# Side-chain swaps in a minibinder for a cytidyltransferase-like protein

The target, a cytidyltransferase-like domain-containing protein from Bacillaceae: MNSKLVTVNSLVDIVKEQKKKQHNIILAGGCFDFFHPGHLDYLREAKLLNGVVIVGVNSDQSFTKVKGKPPLFTFMDRVSILSALEYVDYVVKIDEFNLADMIEKIKPNYFVKGIDYKGKLIPEHRTAHIVGTKVLCLGKRKRFSSTELKNTLKY

The starting minibinder, 86 residues long: MKKPTPQEFVDAAIALIEDNEEMKSILMAFLGPEVKALPDGKAIFPDDFSEEKRLEEYKNEEGKTEEEKELVKILEKVLKEMKKQQ

Here is the predicted structure of the unmutated complex.
């Protein structure tokens, strides 16, 4: 299996050790179903924050709750794609609707979302304020959408 | 003329905050735990939510940071503008 997927308990220990080394902790979230260059731009910019990039990936169940439809690619398929990227240090499974609980558990220096969330309130904003996490919207203007690509292919 | 909704109040506040994600985090904390942000950027408000009452309560809370005080100024401006448009 790919080596970047970790449990929440392991991730908490990893984050403690990385913080002792004065490394930034960057939590990036997403569904990452139909992976496209916009996802790559987003993760590259997250890595440029100079730290450990942890990607929270929705489980198939939480994906379905968030999107109203099952994912095209399974959780493990999506993890395999993300694990091949040089910009990703760790992947963790997200079973909730959002990453607020993960922010509370690991207290990252940054929580990052794609540029499409600019101008929107997100559930993670409240928790980020409480624990002192900075929220950033990263990536270039949207050129692709997993939903649009799936609708175009009709598969 | 109908009164502005809580969602319209929040949207107007976000327009003044623009790209300041820290202010959005403070805004979400201001709204309180009963207001729930959805992943699509909309919010769910309790039926009895009053932005005026919530702002008065918030203004009376102690220990605000300078950023939280700035949010108060922004929200007061929003309420003032919304009343002009009634």
């Amino acid at each position: 299996m790919n080596s970047k997927l970790v449990t929440v308990n392991s991730l908490v220990d990893i984050v403690k050790e990385q913080k002792k080394k004065q490394h930034n902790i960057i939590l990036a979230g997403g569904c990452f179903d139909f992976f496209h260059p916009g996802h790559l731009d987003y993760l590259r910019e997250a890595k440029l924050l100079n730290g450990v990039v942890i990607v929270g990936v929705n489980s198939d169940q939480s994906f379905t709750k968030v999107k109203g439809k099952p994912p095209l690619f399974t959780f493990m398929d999506r993890v395999s794609i993300l694990s091949a990227l040089e910009y990703v240090d760790y992947v963790v499974k997200i079973d909730e609707f959002n990453l607020a609980d993960m922010i509370e558990k690991i207290k990252p220096n940054y929580f990052v979302k794609g540029i499409d969330y600019k101008g929107k309130l997100i559930p993670e904003h409240r928790t980020a304020h409480i624990v002192g996490t900075k929220v950033l919207c990263l990536g270039k203007r949207k050129r692709f959408s997993s939903t649009e690509l799936k609708n175009t292919l009709k598969y | 003329m109908k009164k502005p909704t809580p969602q319209e109040f929040v949207d107007a506040a976000i327009a003044l905050i623009e790209d300041n994600e820290e202010m959005k985090s403070i805004l979400m904390a201001f709204l309180g735990p009963e207001v729930k942000a959805l992943p699509d950027g909309k919010a769910i408000f309790p039926d009895d939510f009053s932005e005026e009452k919530r702002l008065e309560e918030y203004k009376n809370e102690e220990g605000k940071t300078e950023e939280e005080k700035e949010l108060v100024k922004i929200l007061e401006k929003v309420l003032k503008e919304m009343k002009k448009q009634q």

The site takes in a target loop from Y117 to I122, the helical residues P123, H125, R126, H129 and I130, and the strand residues K113, V135 and C137. Every residue numbered above 100 here is the target's, and the rest are the binder's. All structures and binding outcomes are computed predictions, with no laboratory measurement behind them.

Each design is built from and compared with the parent sequence, meaning the best one so far.

## Helix 2 and strand 1

Does the design with K24L and A37V outperform the parent sequence in predicted binding? Yes, by a wide margin, and it becomes the parent. On helix 2, L24 packs against G119, L121 and H125, as the lysine did, but carries no charge. On strand 1, V37 keeps the alanine's contacts with I122 and P123 and also reaches L121. Better nonpolar cover for L121 may explain the gain, though the swaps share the credit. E21 also gains a hydrogen bond to the G119 backbone, while S25 loses one to the H125 backbone.

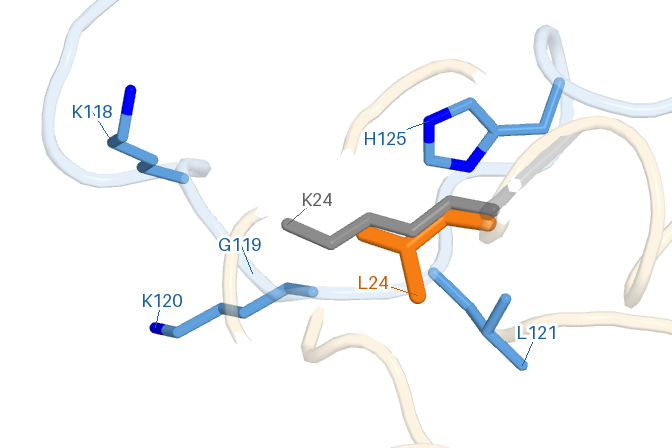
K24L near G119, L121 and H125, with the old side chain in gray, the new one in orange and target residues in blue. Each close-up shows one of several predicted models, with close polar atoms joined by dashes; the text follows the consensus of the predictions, so the two can differ.

Would adopting P6K and L24K improve our hit against the target? No, the prediction is a large setback. Position 6, on helix 1, has no steady target contact as either residue. K24 still meets L121 and H125 but loses G119, and the hydrogen bonds from E21 to G119 and E68 to H129 disappear. Since V37 is still present, this suggests that L24 matters, although losing the proline may also hurt.

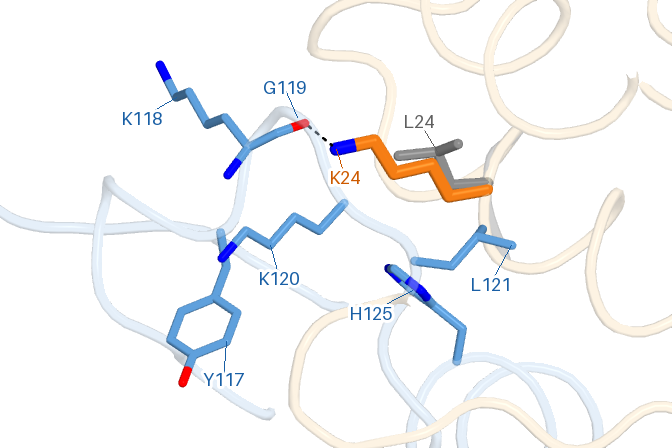
L24K beside the target's G119, L121 and H125.

Would M28Y, A29K and V37E make the binder better? Probably not; predicted binding looks much worse. In the parent, M28 lies against L121, H125 and R126, A29 against H129, and V37 against L121, I122 and P123. The design cannot be placed reliably, so its contacts are unknown. Glutamate beside that nonpolar stretch is one plausible problem, and a bulky ring at 28 is another.

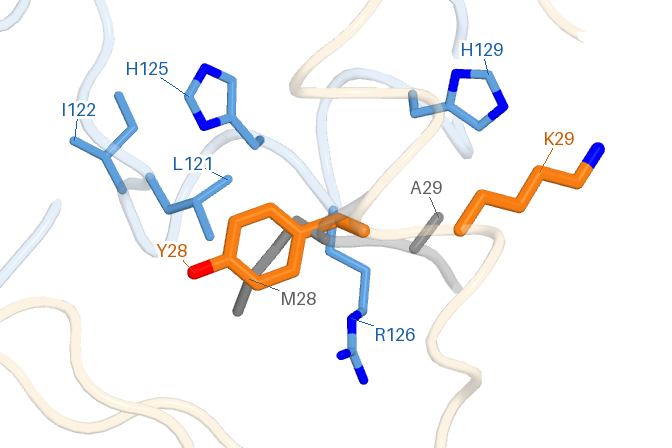
M28Y and A29K with L121, H125, R126 and H129.

Could L24A and M28F weaken the interaction? Yes, it is expected to weaken greatly, and again no trustworthy pose emerges. Both parent residues pack on L121 and H125. Alanine probably leaves a gap, while a rigid phenyl ring may not fit where flexible methionine does.

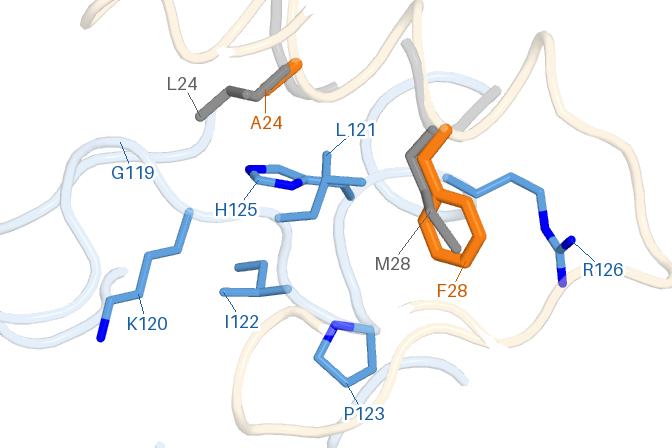
M28F and L24A near L121, H125 and R126.

## Helix 1 and the loops

Is the design with I14L, P33E and A43P a gain or a loss for predicted binding? Seemingly a gain, and all three swaps are carried forward. L14, on helix 1, packs on L121 just as isoleucine did. Loop residue 33 only grazes R126 before and after, and position 43, on strand 2, has no lasting target contact. The visible changes lie elsewhere: salt bridges form from D19 to K118 and from E21 to K113, while E21 lets go of G119 and V37 of I122. A subtle repositioning may favor those charge pairs, but no single swap can be credited.

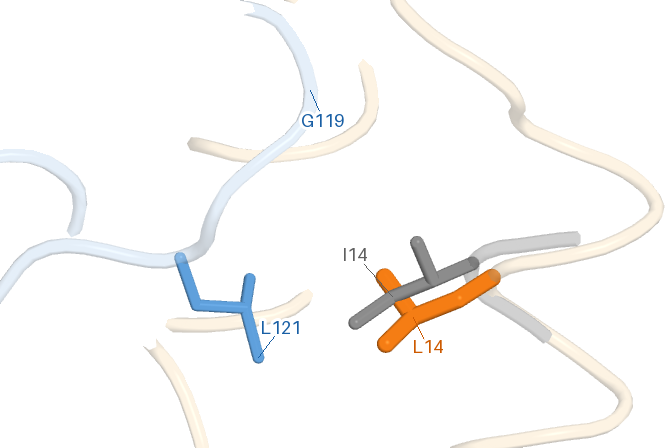
I14L next to G119 and L121.

Does the design with S50N and M82L outperform the parent sequence? No, they are predicted to bind about equally, so the parent stays. Neither loop position 50 nor position 82 on helix 4 engages the target, before or after. Conservative swaps outside the interface appear to be tolerated here.

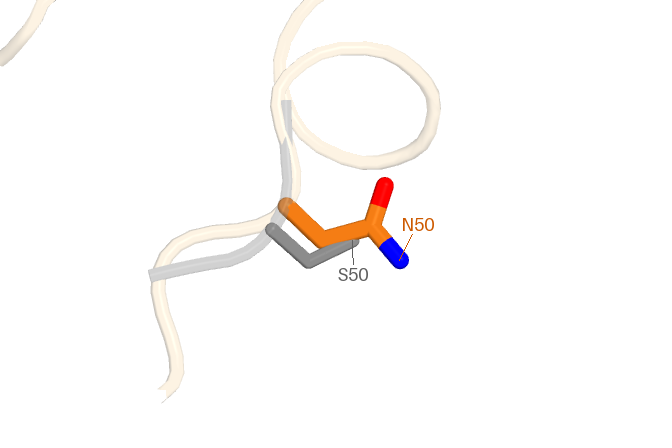
S50N, with no target residue close enough to draw.

Would taking up E18F and V35L improve our hit? No, it is a large computed setback. Loop residue 18 merely brushes G119 as either side chain, so the ring buys no real packing. The backbone of V35 hydrogen-bonds to R126, and L35 loses that bond. The swap may reshape the loop, which would show how a side chain can matter to a contact made by the backbone.

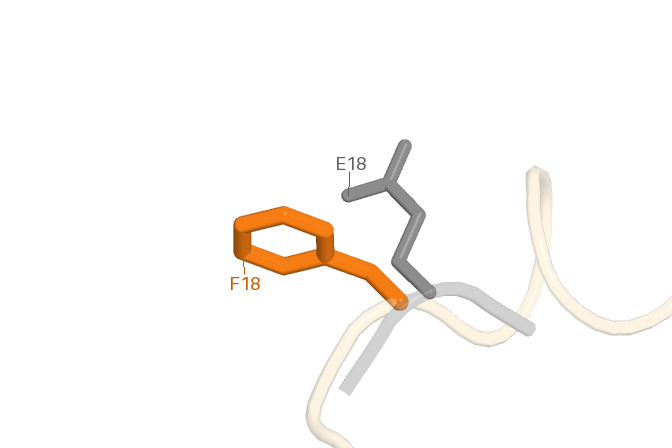
E18F, with no target residue within drawing range.

## Along helix 2, from K113 to H129

Would E21M, M28G and E33D make the binder better? Probably not; the modelled binding is far worse. E21 forms a salt bridge with K113, hydrogen-bonds to H125 and packs on V135, whereas M21 only packs on C137. G28 hardly reaches L121, H125 or R126, all of which methionine covered, and L14 and L24 both come off L121. D33 does gain packing and a salt bridge with R126, but evidently too little to offset the losses.

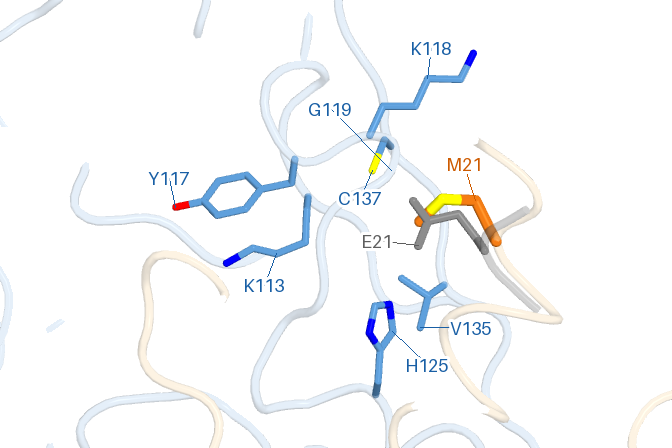
E21M among K113, H125, V135 and C137.

Could L14M and L27G weaken the interaction? Yes, a severe weakening is predicted. M14 still packs on L121, but G27 gives up the leucine's light touch on it. L24 loses L121 too, and the D19 and E21 salt bridges break. Glycine is a poor helix former, so it may loosen helix 2 well beyond its own position.

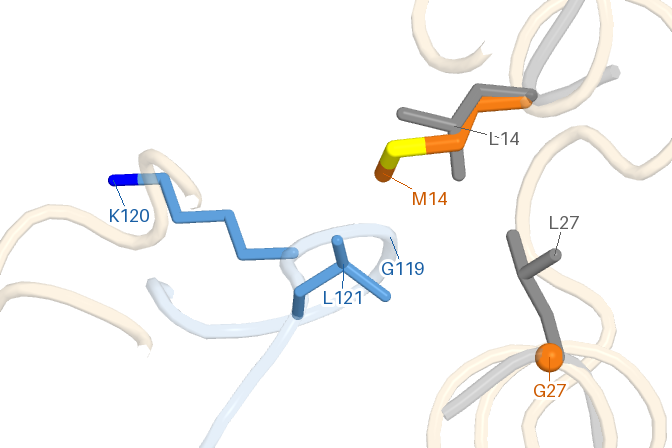
L14M and L27G near G119, K120 and L121.

Is the design with L27Q and D40H a gain or a loss? Seemingly a heavy loss in predicted binding. L27 grazes L121 and loop residue D40 grazes K120, while neither replacement holds a contact. The binder shifts, V37 leaves L121, and the salt bridges to K118 and K113 are lost. Taken with the glycine result, this suggests that L27 supports the nonpolar face more than its slight contact implies, though D40H may contribute.

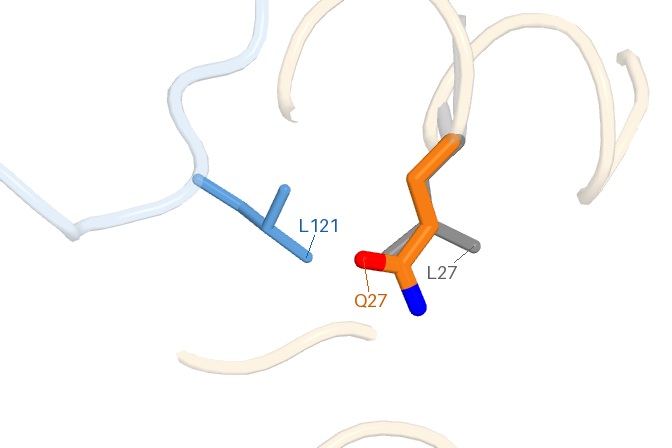
L27Q beside the target's L121.

Does the design with E21L, A29V and V37A outperform the parent sequence? No, it is predicted to fall far short, and its placement is uncertain. Leucine cannot reproduce the bonds from E21 to K113 and H125. Position 37 returns to alanine, which did not reach L121 in the starting design, and position 29, facing H129, takes a β-branched residue less suited to a helix. Any of these could contribute.

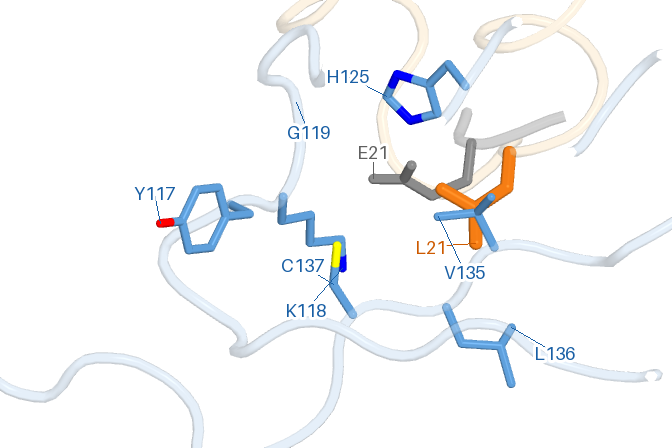
E21L near H125, V135 and C137.

Would moving to E21I and I26Y improve our hit? No, the prediction is a major setback, with no dependable pose to inspect. I26 packs on H129 in the parent, and tyrosine may be too large there. Position 21 again loses its carboxylate, which hints that nonpolar bulk cannot replace its polar bonds.

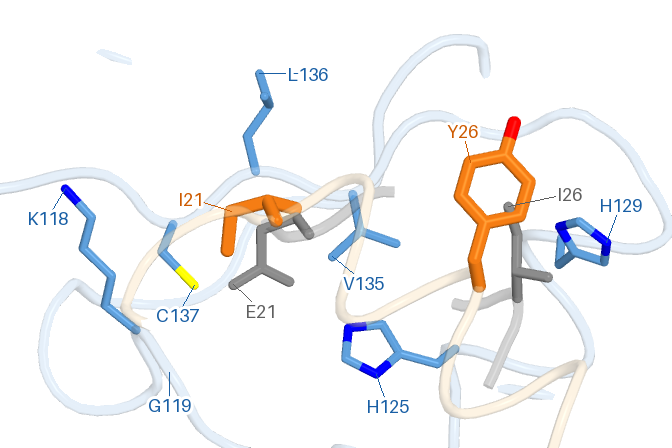
E21I and I26Y with H125, H129 and V135.

## The flanks at K118 and H129

Would D19K and M28I make the binder better? Probably not; it looks much worse in the prediction. K19 packs on K118 and G119, but puts a positive charge where aspartate paired with the target's lysine. I28 keeps H125 and R126 yet misses L121. E21 also loses K113 and V135, and I26 loses H129. Charge repulsion and a shorter reach at 28 are both plausible causes.

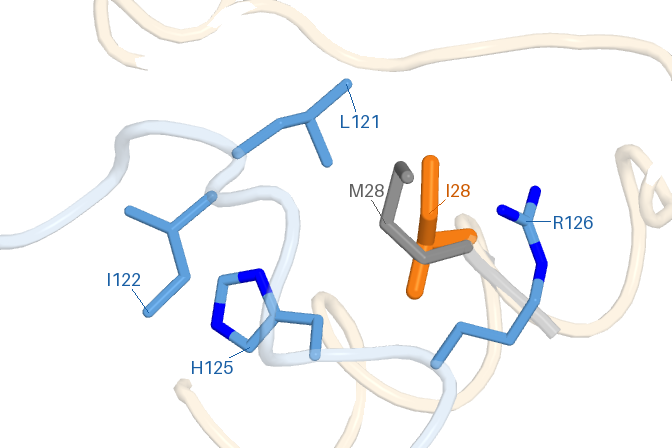
M28I near L121, H125 and R126.

Could D19W and E68S weaken the interaction? Yes, it is expected to weaken sharply. W19 lies against K118 and G119 but cannot form the salt bridge. On helix 4, E68 packs on and hydrogen-bonds to H129, which the short serine does not reach. The added aromatic surface apparently fails to repay the lost polar contacts.

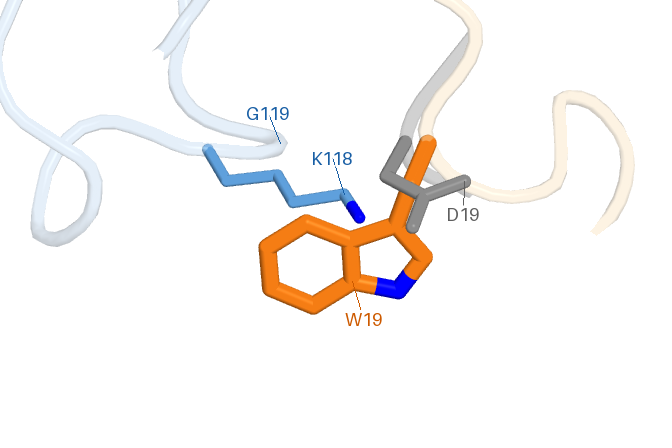
D19W beside K118 and G119.

Is the design with A29Y and E51P a gain or a loss for predicted binding? Seemingly a gain, and it becomes the parent. A29 packs only on H129, whereas Y29 extends to I130, presumably covering more of the target helix with its ring. Position 51, on helix 3, has no steady target contact either way. The tyrosine offers the more visible explanation, but the proline could help by stiffening the binder.

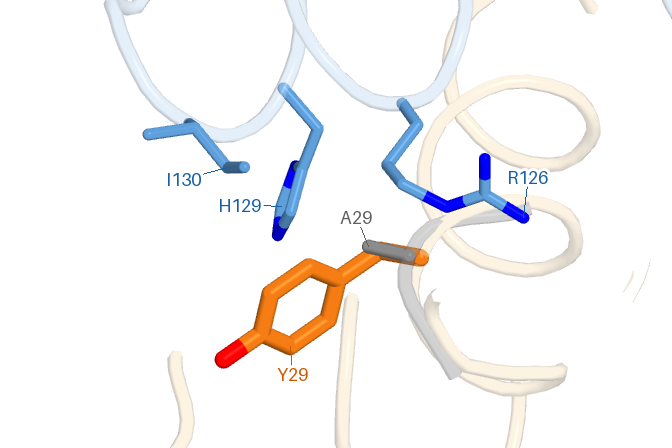
A29Y with R126, H129 and I130.

## Around R126 and L121

Does the design with E33I, V35K and P51D outperform the parent sequence? No, its computed binding is far poorer, and no reliable pose is found. In the parent, E33 skims R126, the V35 backbone hydrogen-bonds to it, and P51 is outside the interface. Removing an acid and adding a lysine near arginine may be unfavorable. As with V35L, the loop's shape may also suffer.

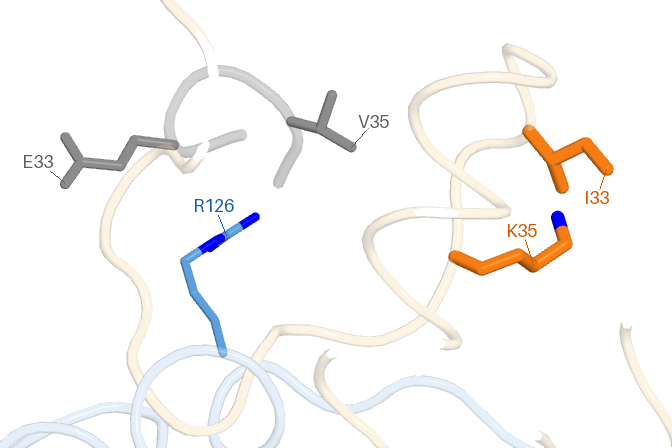
E33I and V35K near R126, with the variant laid onto the earlier design's pose.

Would exchanging the parent for L31I and D40E improve our hit? No, a large setback is predicted, conservative as the swaps look. L31, on helix 2, lightly touches L121 and D40 lightly touches K120, and both contacts vanish. The binder moves, L27 leaves L121, and the G32 and V35 backbones lose their hydrogen bonds to R126. These marginal residues may help position the loop between them.

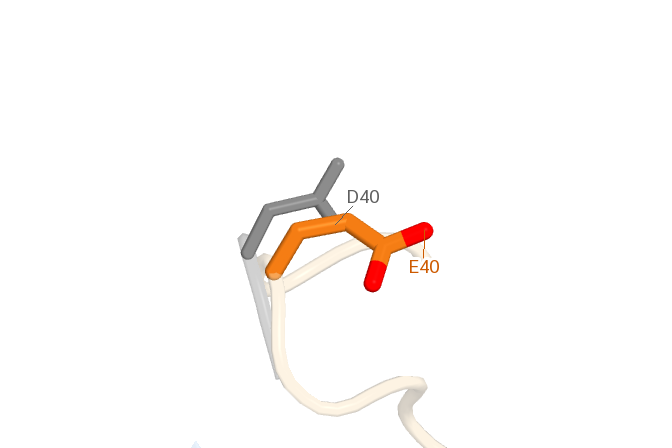
D40E, with no target residue near enough to show.

Would L14F and E21M make the binder better? Probably not; predicted binding drops steeply. F14 still packs on L121, but L27 loses L121 and V37 loses P123, perhaps because the ring crowds its neighbors. M21 once more trades K113, H125 and V135 for C137 alone.

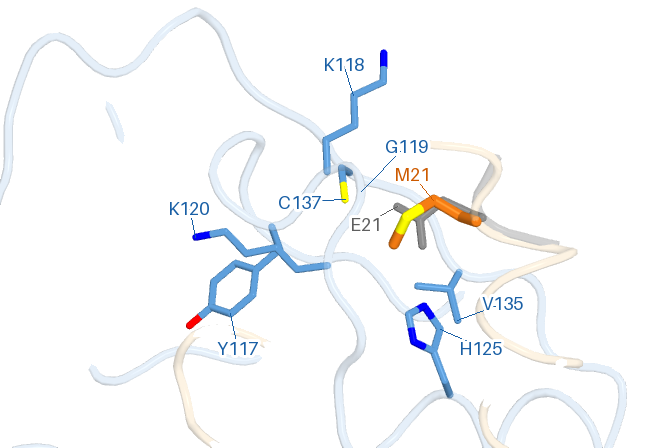
E21M with K113, H125, V135 and C137.

## What this target wants from a binder

The best design carries I14L, K24L, A29Y, P33E, A37V, A43P and E51P. It has a confidently modelled interface and is predicted to bind far better than the starting design.

Its sequence: MKKPTPQEFVDAALALIEDNEEMLSILMYFLGEEVKVLPDGKPIFPDDFSPEKRLEEYKNEEGKTEEEKELVKILEKVLKEMKKQQ

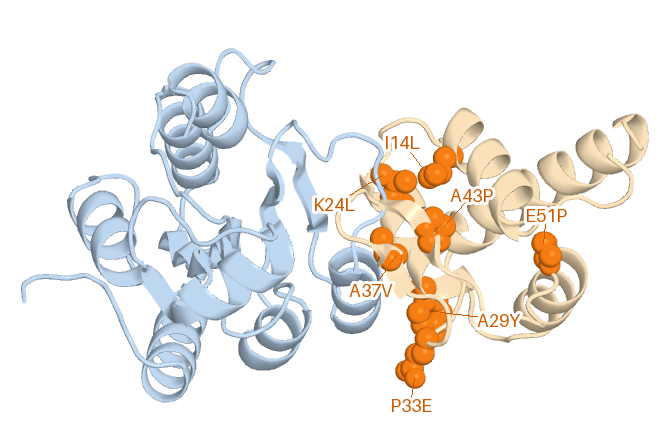
The whole final complex, with the target in pale blue, the binder in pale orange and side chains that differ from the start as orange spheres.

Every design changes several residues at once, so preferences at single positions are inferences.

The predictions favor a nonpolar cluster around the target's L121, made of leucines at 14, 24 and 27, methionine at 28 and valine at 37. Fit seems to matter as much as hydrophobicity, since designs with aromatic, branched or glycine replacements at 28 all fare much worse. Along the target helix, they favor S25 against H125, I26 against H129 and tyrosine at 29 spanning H129 and I130.

Around this core, they favor acidic side chains: D19 for K118, E21 for K113 and H125, and E68 for H129. They also favor an undisturbed loop presenting the G32 and V35 backbones to R126, with L31 and D40 retained on either side.

The predictions argue against charge or cavities in the L121 cluster, glycine in helix 2, nonpolar residues at 21, and lysine or tryptophan in place of D19. Even a residue that scarcely meets the target deserves care, because it may hold the main contacts in place.